# Designing a minibinder for 7,8-dihydroneopterin aldolase

Target, 7,8-dihydroneopterin aldolase from the Terrabacteria group: MDCIHLTGIRGYGYTGFLPEEQALGQWFEVDVKLWLDLSKPAKTDNIEDTIDYRQIISLVQKLLKTSKFALVERLAGAIADGILEDSDGISQVQVILSKTAAPIPDFSGKISIELTRSKLQ

Starting binder: GLSEAEIEAMFAAKRKILRENGEAFAKKSNKLLGTDMTVEEFVELMEKELEYHKEKALEAARAQ

Predicted starting complex, target first:
């Protein structure tokens, strides 16, 4: 099964458990892996034979900006489900959703959620 | 994308929200996280984070 990687998708959003996250927002970053069959576009060189990843990027950006969940896991799940619902040819999606840690003393790292969803046959 | 003026206005509004609600945010976040930051420490940290997020937005606008 072939794969497309979309990396560095950013959106300013208000998903979060803490009140300051919900009120002030923060940047989220999303990477996705899309599993699909690329054998046809790899042979034909026709844009109609592949998916429109620009629409997928826009969907992810919209979900980041407009969703108001308490948990980043829920946001990552909504992104994965939205991609699978929007595209017929994608059989599996992996979503890596990252944010900076909110006010944790002496920690300036990232928190990342990685989850995978498959289309049901 | 947002203009630089729109970005400045957006983050000015967020700084106002922080200024007006900083004590309530700090108390609730301390309870939820099991921390004991003073309101002053909390607000200072949040202002640095808002500045970081504003600078990311400005960098993107300037690259256009």
């Amino acid at each position: 099964m072939d794969c497309i990687h979309l990396t560095g998708i950013r959106g300013y959003g208000y998903t979060g458990f803490l009140p300051e996250e919900q009120a002030l927002g923060q940047w989220f970053e999303v990477d996705v892996k899309l599993w699909l069959d690329l054998s046809k576009p790899a042979k034909t060189d026709n844009i109609e034979d592949t998916i429109d990843y620009r629409q997928i990027i826009s969907l992810v950006q919209k979900l980041l900006k407009t969703s108001k969940f308490a948990l980043v896991e829920r946001l990552a799940g909504a992104i994965a489900d939205g991609i699978l619902e929007d595209s017929d040819g994608i059989s599996q999606v992996q979503v890596i959703l990252s944010k900076t840690a909110a006010p944790i003393p002496d920690f300036s790292g990232k928190i990342s959620i990685e989850l995978t969803r498959s289309k049901l046959q | 994308g947002l203009s630089e003026a729109e970005i400045e206005a957006m983050f000015a509004a967020k700084r106002k929200i922080l200024r007006e609600n900083g004590e309530a945010f700090a108390k609730k976040s301390n309870k939820l996280l099991g921390t004991d930051m003073t309101v002053e420490e909390f607000v200072e940290l949040m202002e640095k984070e808002l500045e970081y997020h504003k600078e990311k937005a400005l960098e993107a606008a300037r690259a256009q």

All structures and binding changes here are computed predictions, not laboratory measurements.

## Design 1

Problem: Binder Ala57, in helix 2, only grazes target Trp27. Would p.Ala57Ser change predicted binding relative to the starting binder, our first reference?

Solution: Yes, predicted binding strengthens, and this design becomes the reference. Ser57 packs against and hydrogen-bonds to target Trp27, while binder Glu49 and His53 gain hydrogen bonds to target Thr100 and the Trp27 backbone, respectively. A small hydroxyl probably adds a bond without crowding.

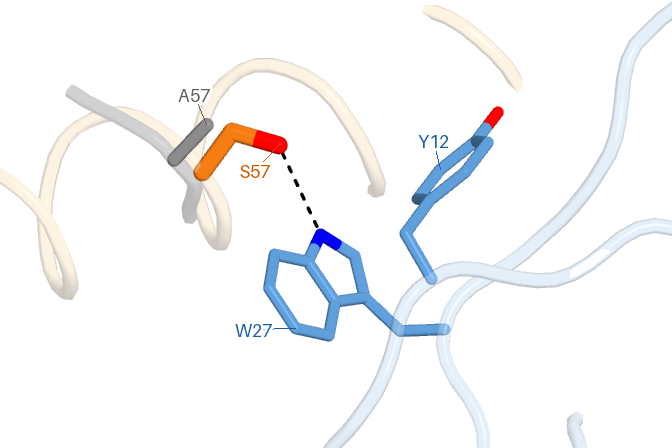
Binder p.Ala57Ser beside target Tyr12 and Trp27, with the old side chain gray, the new one orange and target residues blue. Each close-up shows one of several predicted models, with close polar atoms joined by dashes; some don't hold up in repeat predictions, and the text doesn't count them.

## Design 2

Problem: Binder Lys56, in helix 2, touches target Trp27 and Arg10, hydrogen-bonding to the latter through its backbone despite their like charges. Would predicted binding suffer with p.Lys56Gln?

Solution: No, it is expected to hold steady, and the reference stays. Gln56 hydrogen-bonds to target Arg10 and still touches Trp27. Removing the charge repulsion apparently gains little.

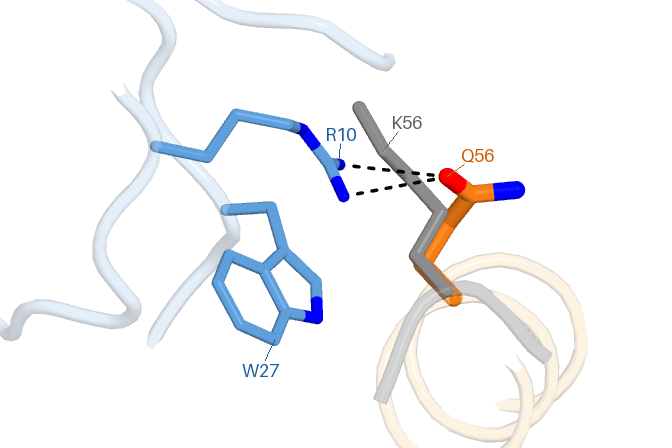
Binder p.Lys56Gln near target Arg10 and Trp27.

## Design 3

Problem: In helix 1, binder Phe11 contacts target Tyr12, and binder Leu32 contacts target Phe17 and Leu18. Binder Phe42, in helix 2, meets target Glu20 and Pro103. Categorise p.Phe11Ser + p.Leu32Gln + p.Phe42Lys: predicted to enhance, reduce or preserve affinity?

Solution: Predicted affinity falls sharply, and the design is dropped. No reliable binding arrangement emerges. Making three hydrophobic contacts polar may remove too much packing, but their individual effects are unknown.

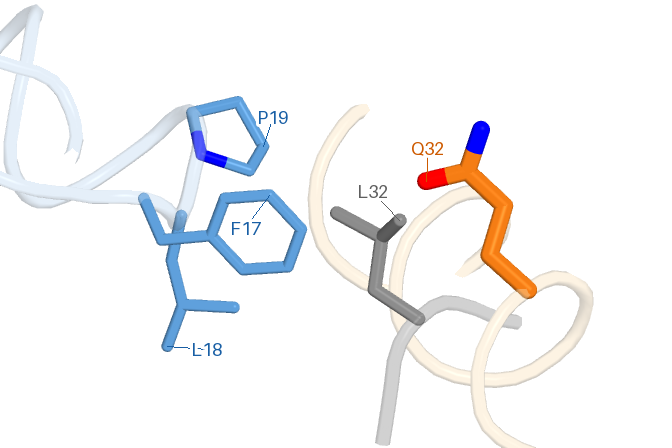
Binder p.Leu32Gln, overlaid on the reference pose, near target Phe17, Leu18 and Pro19.

## Design 4

Problem: Binder Leu18, in helix 1, touches target Leu24. In helix 2, binder Phe42 meets target Glu20 and Pro103, and binder Leu45 also meets Pro103. Going by predictions, would you regret ordering p.Leu18Phe + p.Phe42Lys + p.Leu45Thr?

Solution: Probably, since predicted binding gets much worse. Phe18 keeps its contact and Lys42 forms a salt bridge with target Glu20, but Thr45 hardly reaches target Pro103. Binder Ser29 and Glu49 lose their hydrogen bonds to the target. The salt bridge seemingly cannot offset these losses, though no single substitution can be blamed.

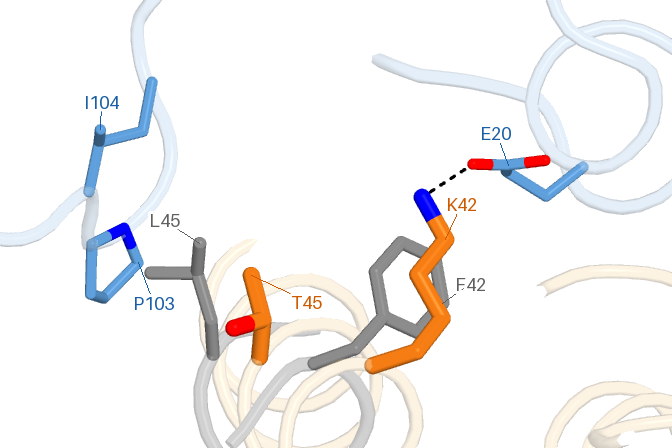
Binder p.Phe42Lys + p.Leu45Thr near target Glu20, Pro103 and Ile104.

## Design 5

Problem: Binder Ser57 rests against and hydrogen-bonds to target Trp27. Judge p.Ser57Leu: does predicted binding drop?

Solution: Yes, it drops, so serine stays. Leu57 contacts target Tyr12 and Trp27, but its side chain cannot hydrogen-bond, and binder His53 loses a backbone bond to Trp27. Polar bonding appears more valuable here than hydrophobic bulk.

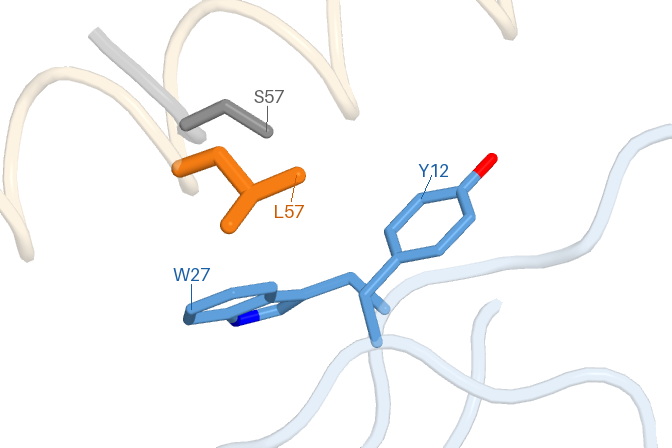
Binder p.Ser57Leu beside target Tyr12 and Trp27.

## Design 6

Problem: Binder Phe25, in helix 1, lies against target Pro19, Glu20 and Ala23 in a helix. Is the target predicted to be bound less tightly after p.Phe25Val?

Solution: Yes, far less tightly in the prediction, so phenylalanine stays. Val25 misses target Ala23, and other binder residues lose contacts with target Thr100 and Pro103. Short, beta-branched valine may fill the space poorly or unsettle the binder's helix.

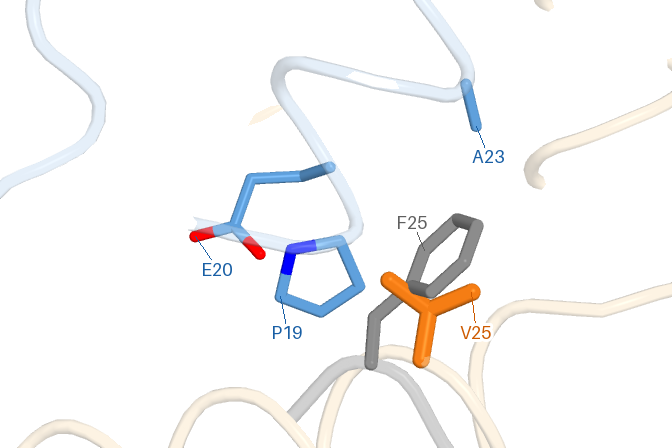
Binder p.Phe25Val facing target Pro19, Glu20 and Ala23.

## Design 7

Problem: Binder Lys56 lies against target Arg10 and Trp27. Would p.Lys56Asn alter predicted binding?

Solution: No, it is essentially unchanged, and the reference stands. Like glutamine, Asn56 hydrogen-bonds to target Arg10 and touches Trp27, suggesting that side-chain length matters little.

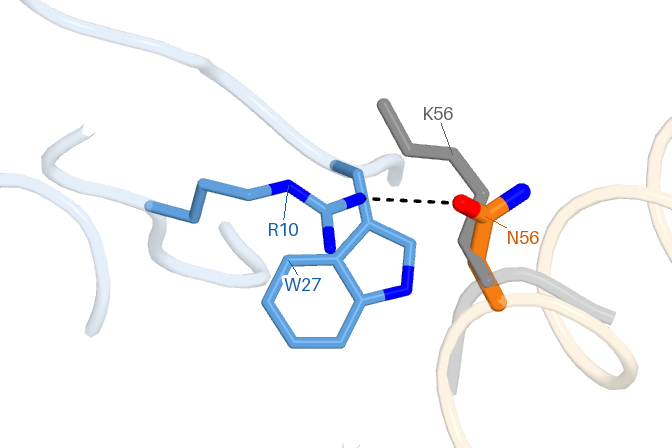
Binder p.Lys56Asn near target Arg10 and Trp27.

## Design 8

Problem: If p.Lys56Met placed a nonpolar side chain at that same binder position, beside target Arg10 and Trp27, would predicted binding suffer?

Solution: No, it should hold steady, and lysine is retained. Met56 touches only target Trp27, and binder Glu49 loses its bond to target Thr100. Every residue tried at position 56 keeps the Trp27 contact, so interactions with Arg10 look dispensable.

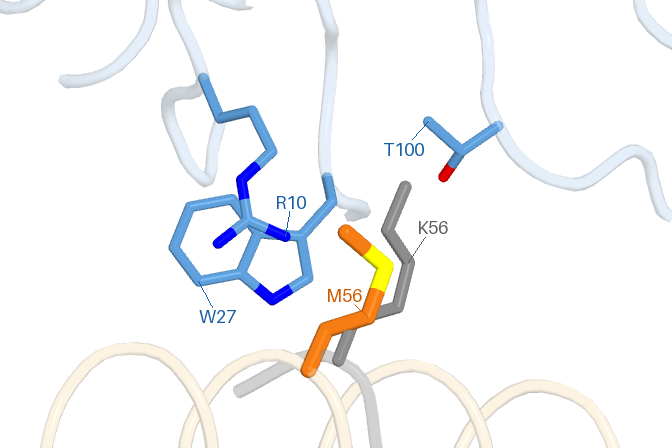
Binder p.Lys56Met with target Arg10, Trp27 and Thr100.

## Design 9

Problem: Binder Leu45 contacts Pro103 in a target loop. Categorise p.Leu45Phe by predicted effect: affinity-enhancing, affinity-reducing or affinity-neutral?

Solution: It is predicted to enhance affinity and becomes the reference. Phe45 spans target Pro103, Ile104 and Pro105, while binder Tyr52 shifts from target Thr100 to Ala101. The broad ring probably covers this nonpolar loop better, outweighing contacts lost by binder Phe42 and Glu49.

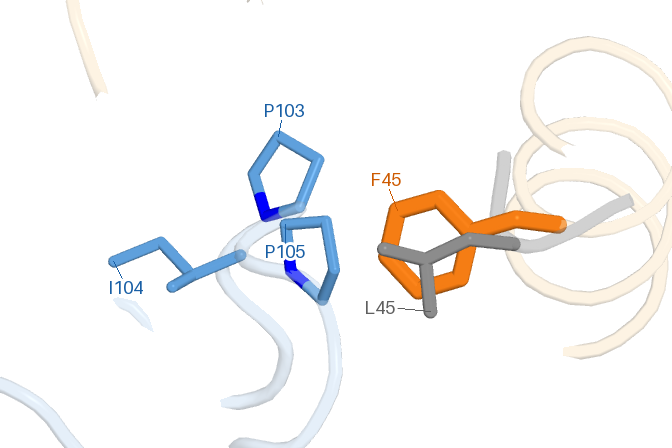
Binder p.Leu45Phe against target Pro103, Ile104 and Pro105.

## Design 10

Problem: Binder Leu18 sits against target Leu24. On predicted binding, would p.Leu18Tyr be an order to regret?

Solution: Probably, as predicted binding is much weaker, and leucine stays. Tyr18 still touches target Leu24, but binder Phe25 loses target Glu20 and binder Met46 loses target Pro103. The ring may displace its neighbours, although these modest changes do not fully explain the decline.

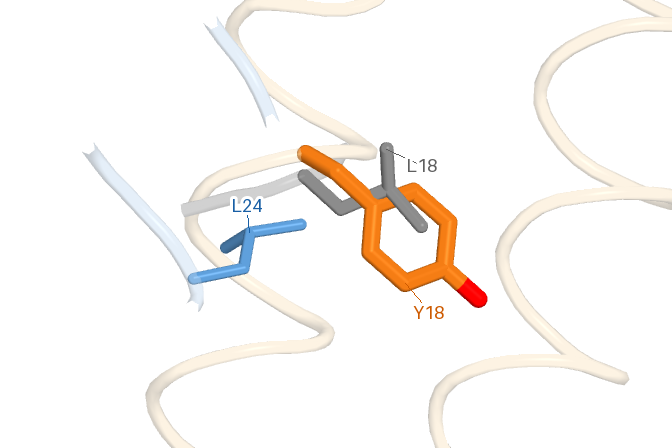
Binder p.Leu18Tyr beside target Leu24.

## Design 11

Problem: In helix 1, binder Lys14 touches target Tyr12 and hydrogen-bonds to target Tyr14 and the Leu24 backbone; binder Ser29 hydrogen-bonds to target Glu20. Binder His53, in helix 2, contacts target Tyr12, Gln26 and Trp27. Judge p.Lys14Ile + p.Ser29Arg + p.His53Glu: does predicted binding drop?

Solution: Yes, it drops, and the reference stands. Ile14 offers only packing, Arg29 gains a salt bridge with target Glu20 and a bond to the Pro103 backbone, and Glu53 preserves histidine's contacts. Binder Phe25 and Leu32 lose contacts along target Leu18 to Glu20, perhaps crowded by arginine, but the cause is not isolated.

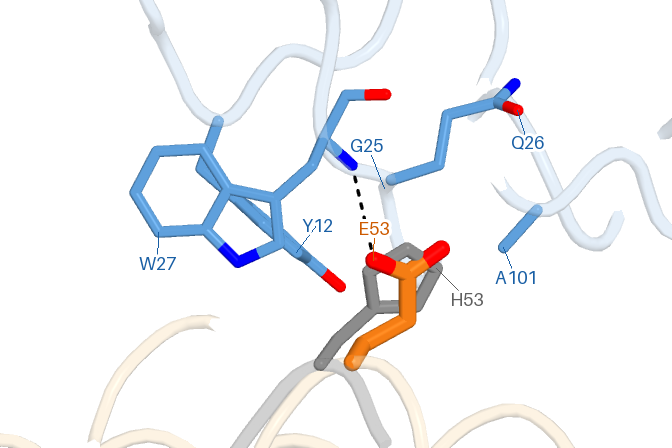
Binder p.His53Glu among target Tyr12, Gly25, Gln26, Trp27 and Ala101.

## Design 12

Problem: Binder Lys14 touches target Tyr12 and hydrogen-bonds to target Tyr14 and Leu24. Is binding expected to loosen after p.Lys14Met?

Solution: No, it is expected to be about equally tight, and lysine stays. Met14 packs against all three target residues, which plausibly compensates for the missing hydrogen bonds.

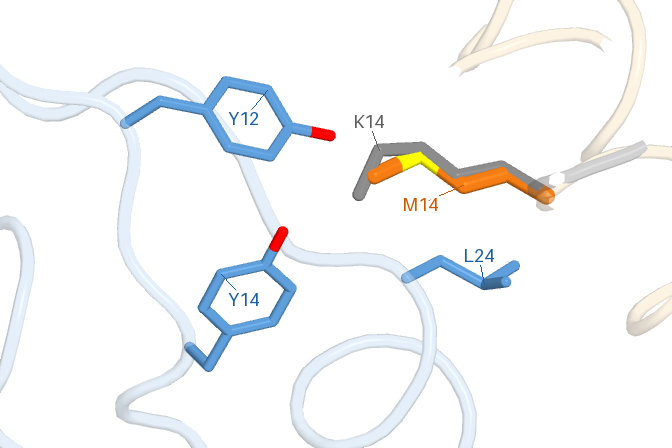
Binder p.Lys14Met among target Tyr12, Tyr14 and Leu24.

## Design 13

Problem: Binder Lys14 meets target Tyr12, Tyr14 and Leu24; binder Leu33, in helix 1, touches target Leu18; binder Ser57 bonds to target Trp27. Would p.Lys14Tyr + p.Leu33Met + p.Ser57Met change predicted binding?

Solution: Yes, it becomes far weaker, and the design is discarded. The binder cannot be placed with confidence. Losing the serine hydroxyl or crowding position 14 could contribute, but neither is established.

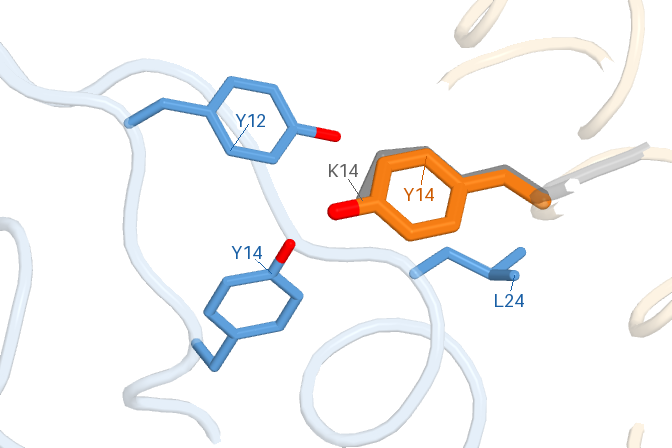
Binder p.Lys14Tyr, overlaid on the reference pose, near target Tyr12, Tyr14 and Leu24.

## Design 14

Problem: Binder Phe25 covers target Pro19, Glu20 and Ala23. With p.Phe25Leu, would predicted binding suffer?

Solution: No, it holds about level, and the reference is unchanged. Leu25 touches only target Pro19, so losing Ala23 cannot alone explain valine's result. Leucine's greater length or helix preference may make the difference.

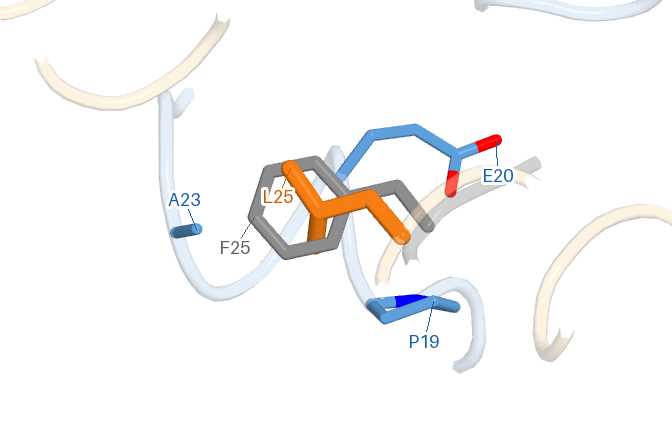
Binder p.Phe25Leu facing target Pro19, Glu20 and Ala23.

## Design 15

Problem: Binder Phe25 covers target Pro19, Glu20 and Ala23, and binder Leu32 meets target Phe17 and Leu18. Binder Glu49, in helix 2, only skims target Ala101 to Pro103. Categorise p.Phe25Trp + p.Leu32Tyr + p.Glu49Trp: predicted to raise, lower or maintain affinity?

Solution: Predicted affinity rises, making this the reference. Trp25 adds target Leu24, and Tyr32 keeps leucine's partners. Trp49 packs against target Leu24, Gln26 and Pro103 and hydrogen-bonds to the Ala101 backbone. Binder Leu18 and Leu33 lose their contacts, but the larger rings probably bury more surface overall. Credit belongs to the set.

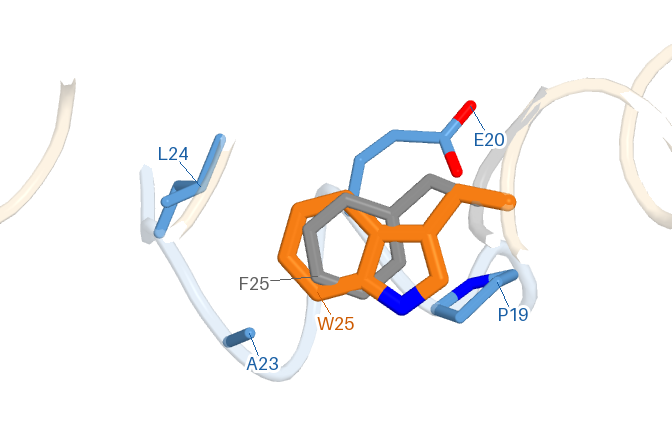
Binder p.Phe25Trp against target Pro19, Glu20, Ala23 and Leu24.

## Design 16

Problem: Binder Phe11 touches target Tyr12, binder Lys14 meets target Tyr12, Tyr14 and Leu24, and binder Phe42 contacts target Glu20. Do predictions suggest you would regret ordering p.Phe11Ala + p.Lys14Phe + p.Phe42Met?

Solution: Probably, because predicted binding is far worse, with no dependable model of the complex. The reference stands. Removing two rings and introducing another may spoil the fit, but no contacts are available to confirm this.

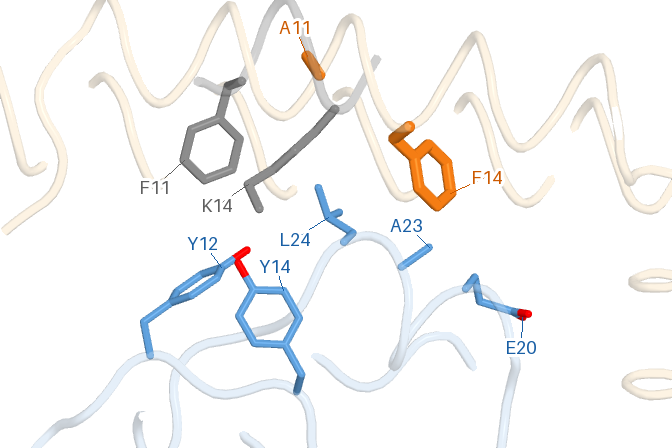
Binder p.Lys14Phe + p.Phe11Ala with target Tyr12, Tyr14, Glu20, Ala23 and Leu24.

## Design 17

Problem: Binder Trp25 covers the target helix around Glu20; binder Met46, in helix 2, touches target Glu20 and Pro103; binder Trp49 links target Leu24, Gln26, Ala101 and Pro103. Judge p.Trp25Arg + p.Met46Arg + p.Trp49Ile: does predicted binding drop?

Solution: Yes, steeply, so the reference stays. Both arginines touch only target Glu20, Arg25 through a salt bridge, and Ile49 touches only target Pro103. Binder Ser29 loses its bond to Glu20. Charge pairing apparently cannot replace broad aromatic packing, though the three effects are inseparable.

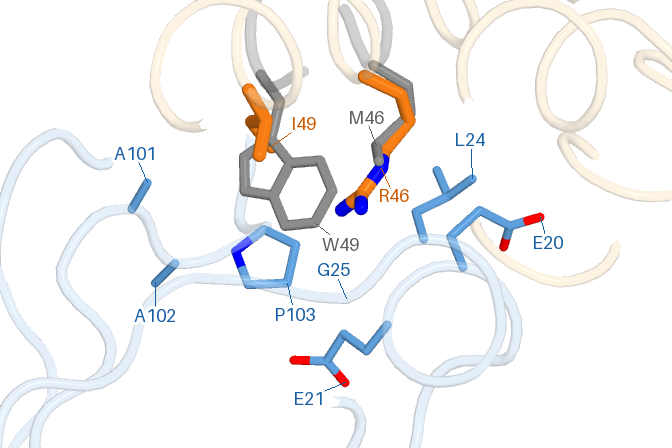
Binder p.Trp49Ile + p.Met46Arg with target Glu20, Glu21, Leu24, Gly25 and Ala101 to Pro103.

## What the target wants

Design 15 is the best overall, with far stronger predicted binding than the starting binder. It carries p.Phe25Trp + p.Leu32Tyr + p.Leu45Phe + p.Glu49Trp + p.Ala57Ser.

Final binder: GLSEAEIEAMFAAKRKILRENGEAWAKKSNKYLGTDMTVEEFVEFMEKWLEYHKEKSLEAARAQ

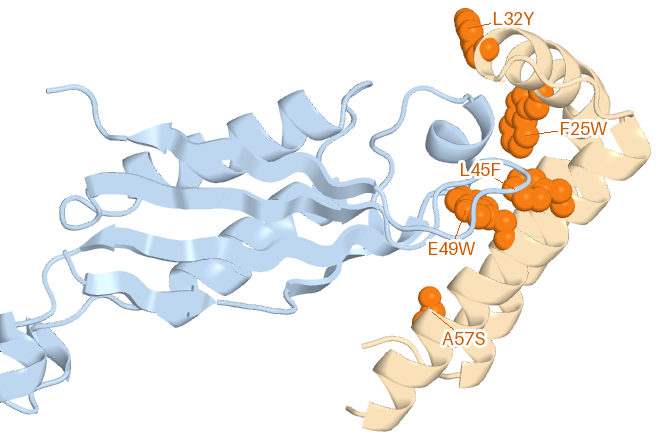
The final complex, with the target pale blue, the binder pale orange and substituted side chains as orange spheres.

The predictions favor broad packing on the target's Phe17 to Leu24 stretch and Ala101 to Pro105 loop. Phenylalanine suits binder position 45, and Trp25, Tyr32 and Trp49 work as a group. Beside target Trp27, they favor a small hydrogen-bonding serine at binder position 57.

Binder Phe11, Ser29, Phe42, Met46 and His53 supply further contacts and are worth keeping, although none was changed alone. Position 14 accepts long, flexible lysine or methionine, and position 56 tolerates charged, polar and nonpolar side chains.

The predictions disfavor tyrosine at binder position 18, valine at 25 and leucine at 57. They also discourage trading packing for salt bridges with target Glu20: every design that gained one, always among several substitutions, has weaker predicted binding.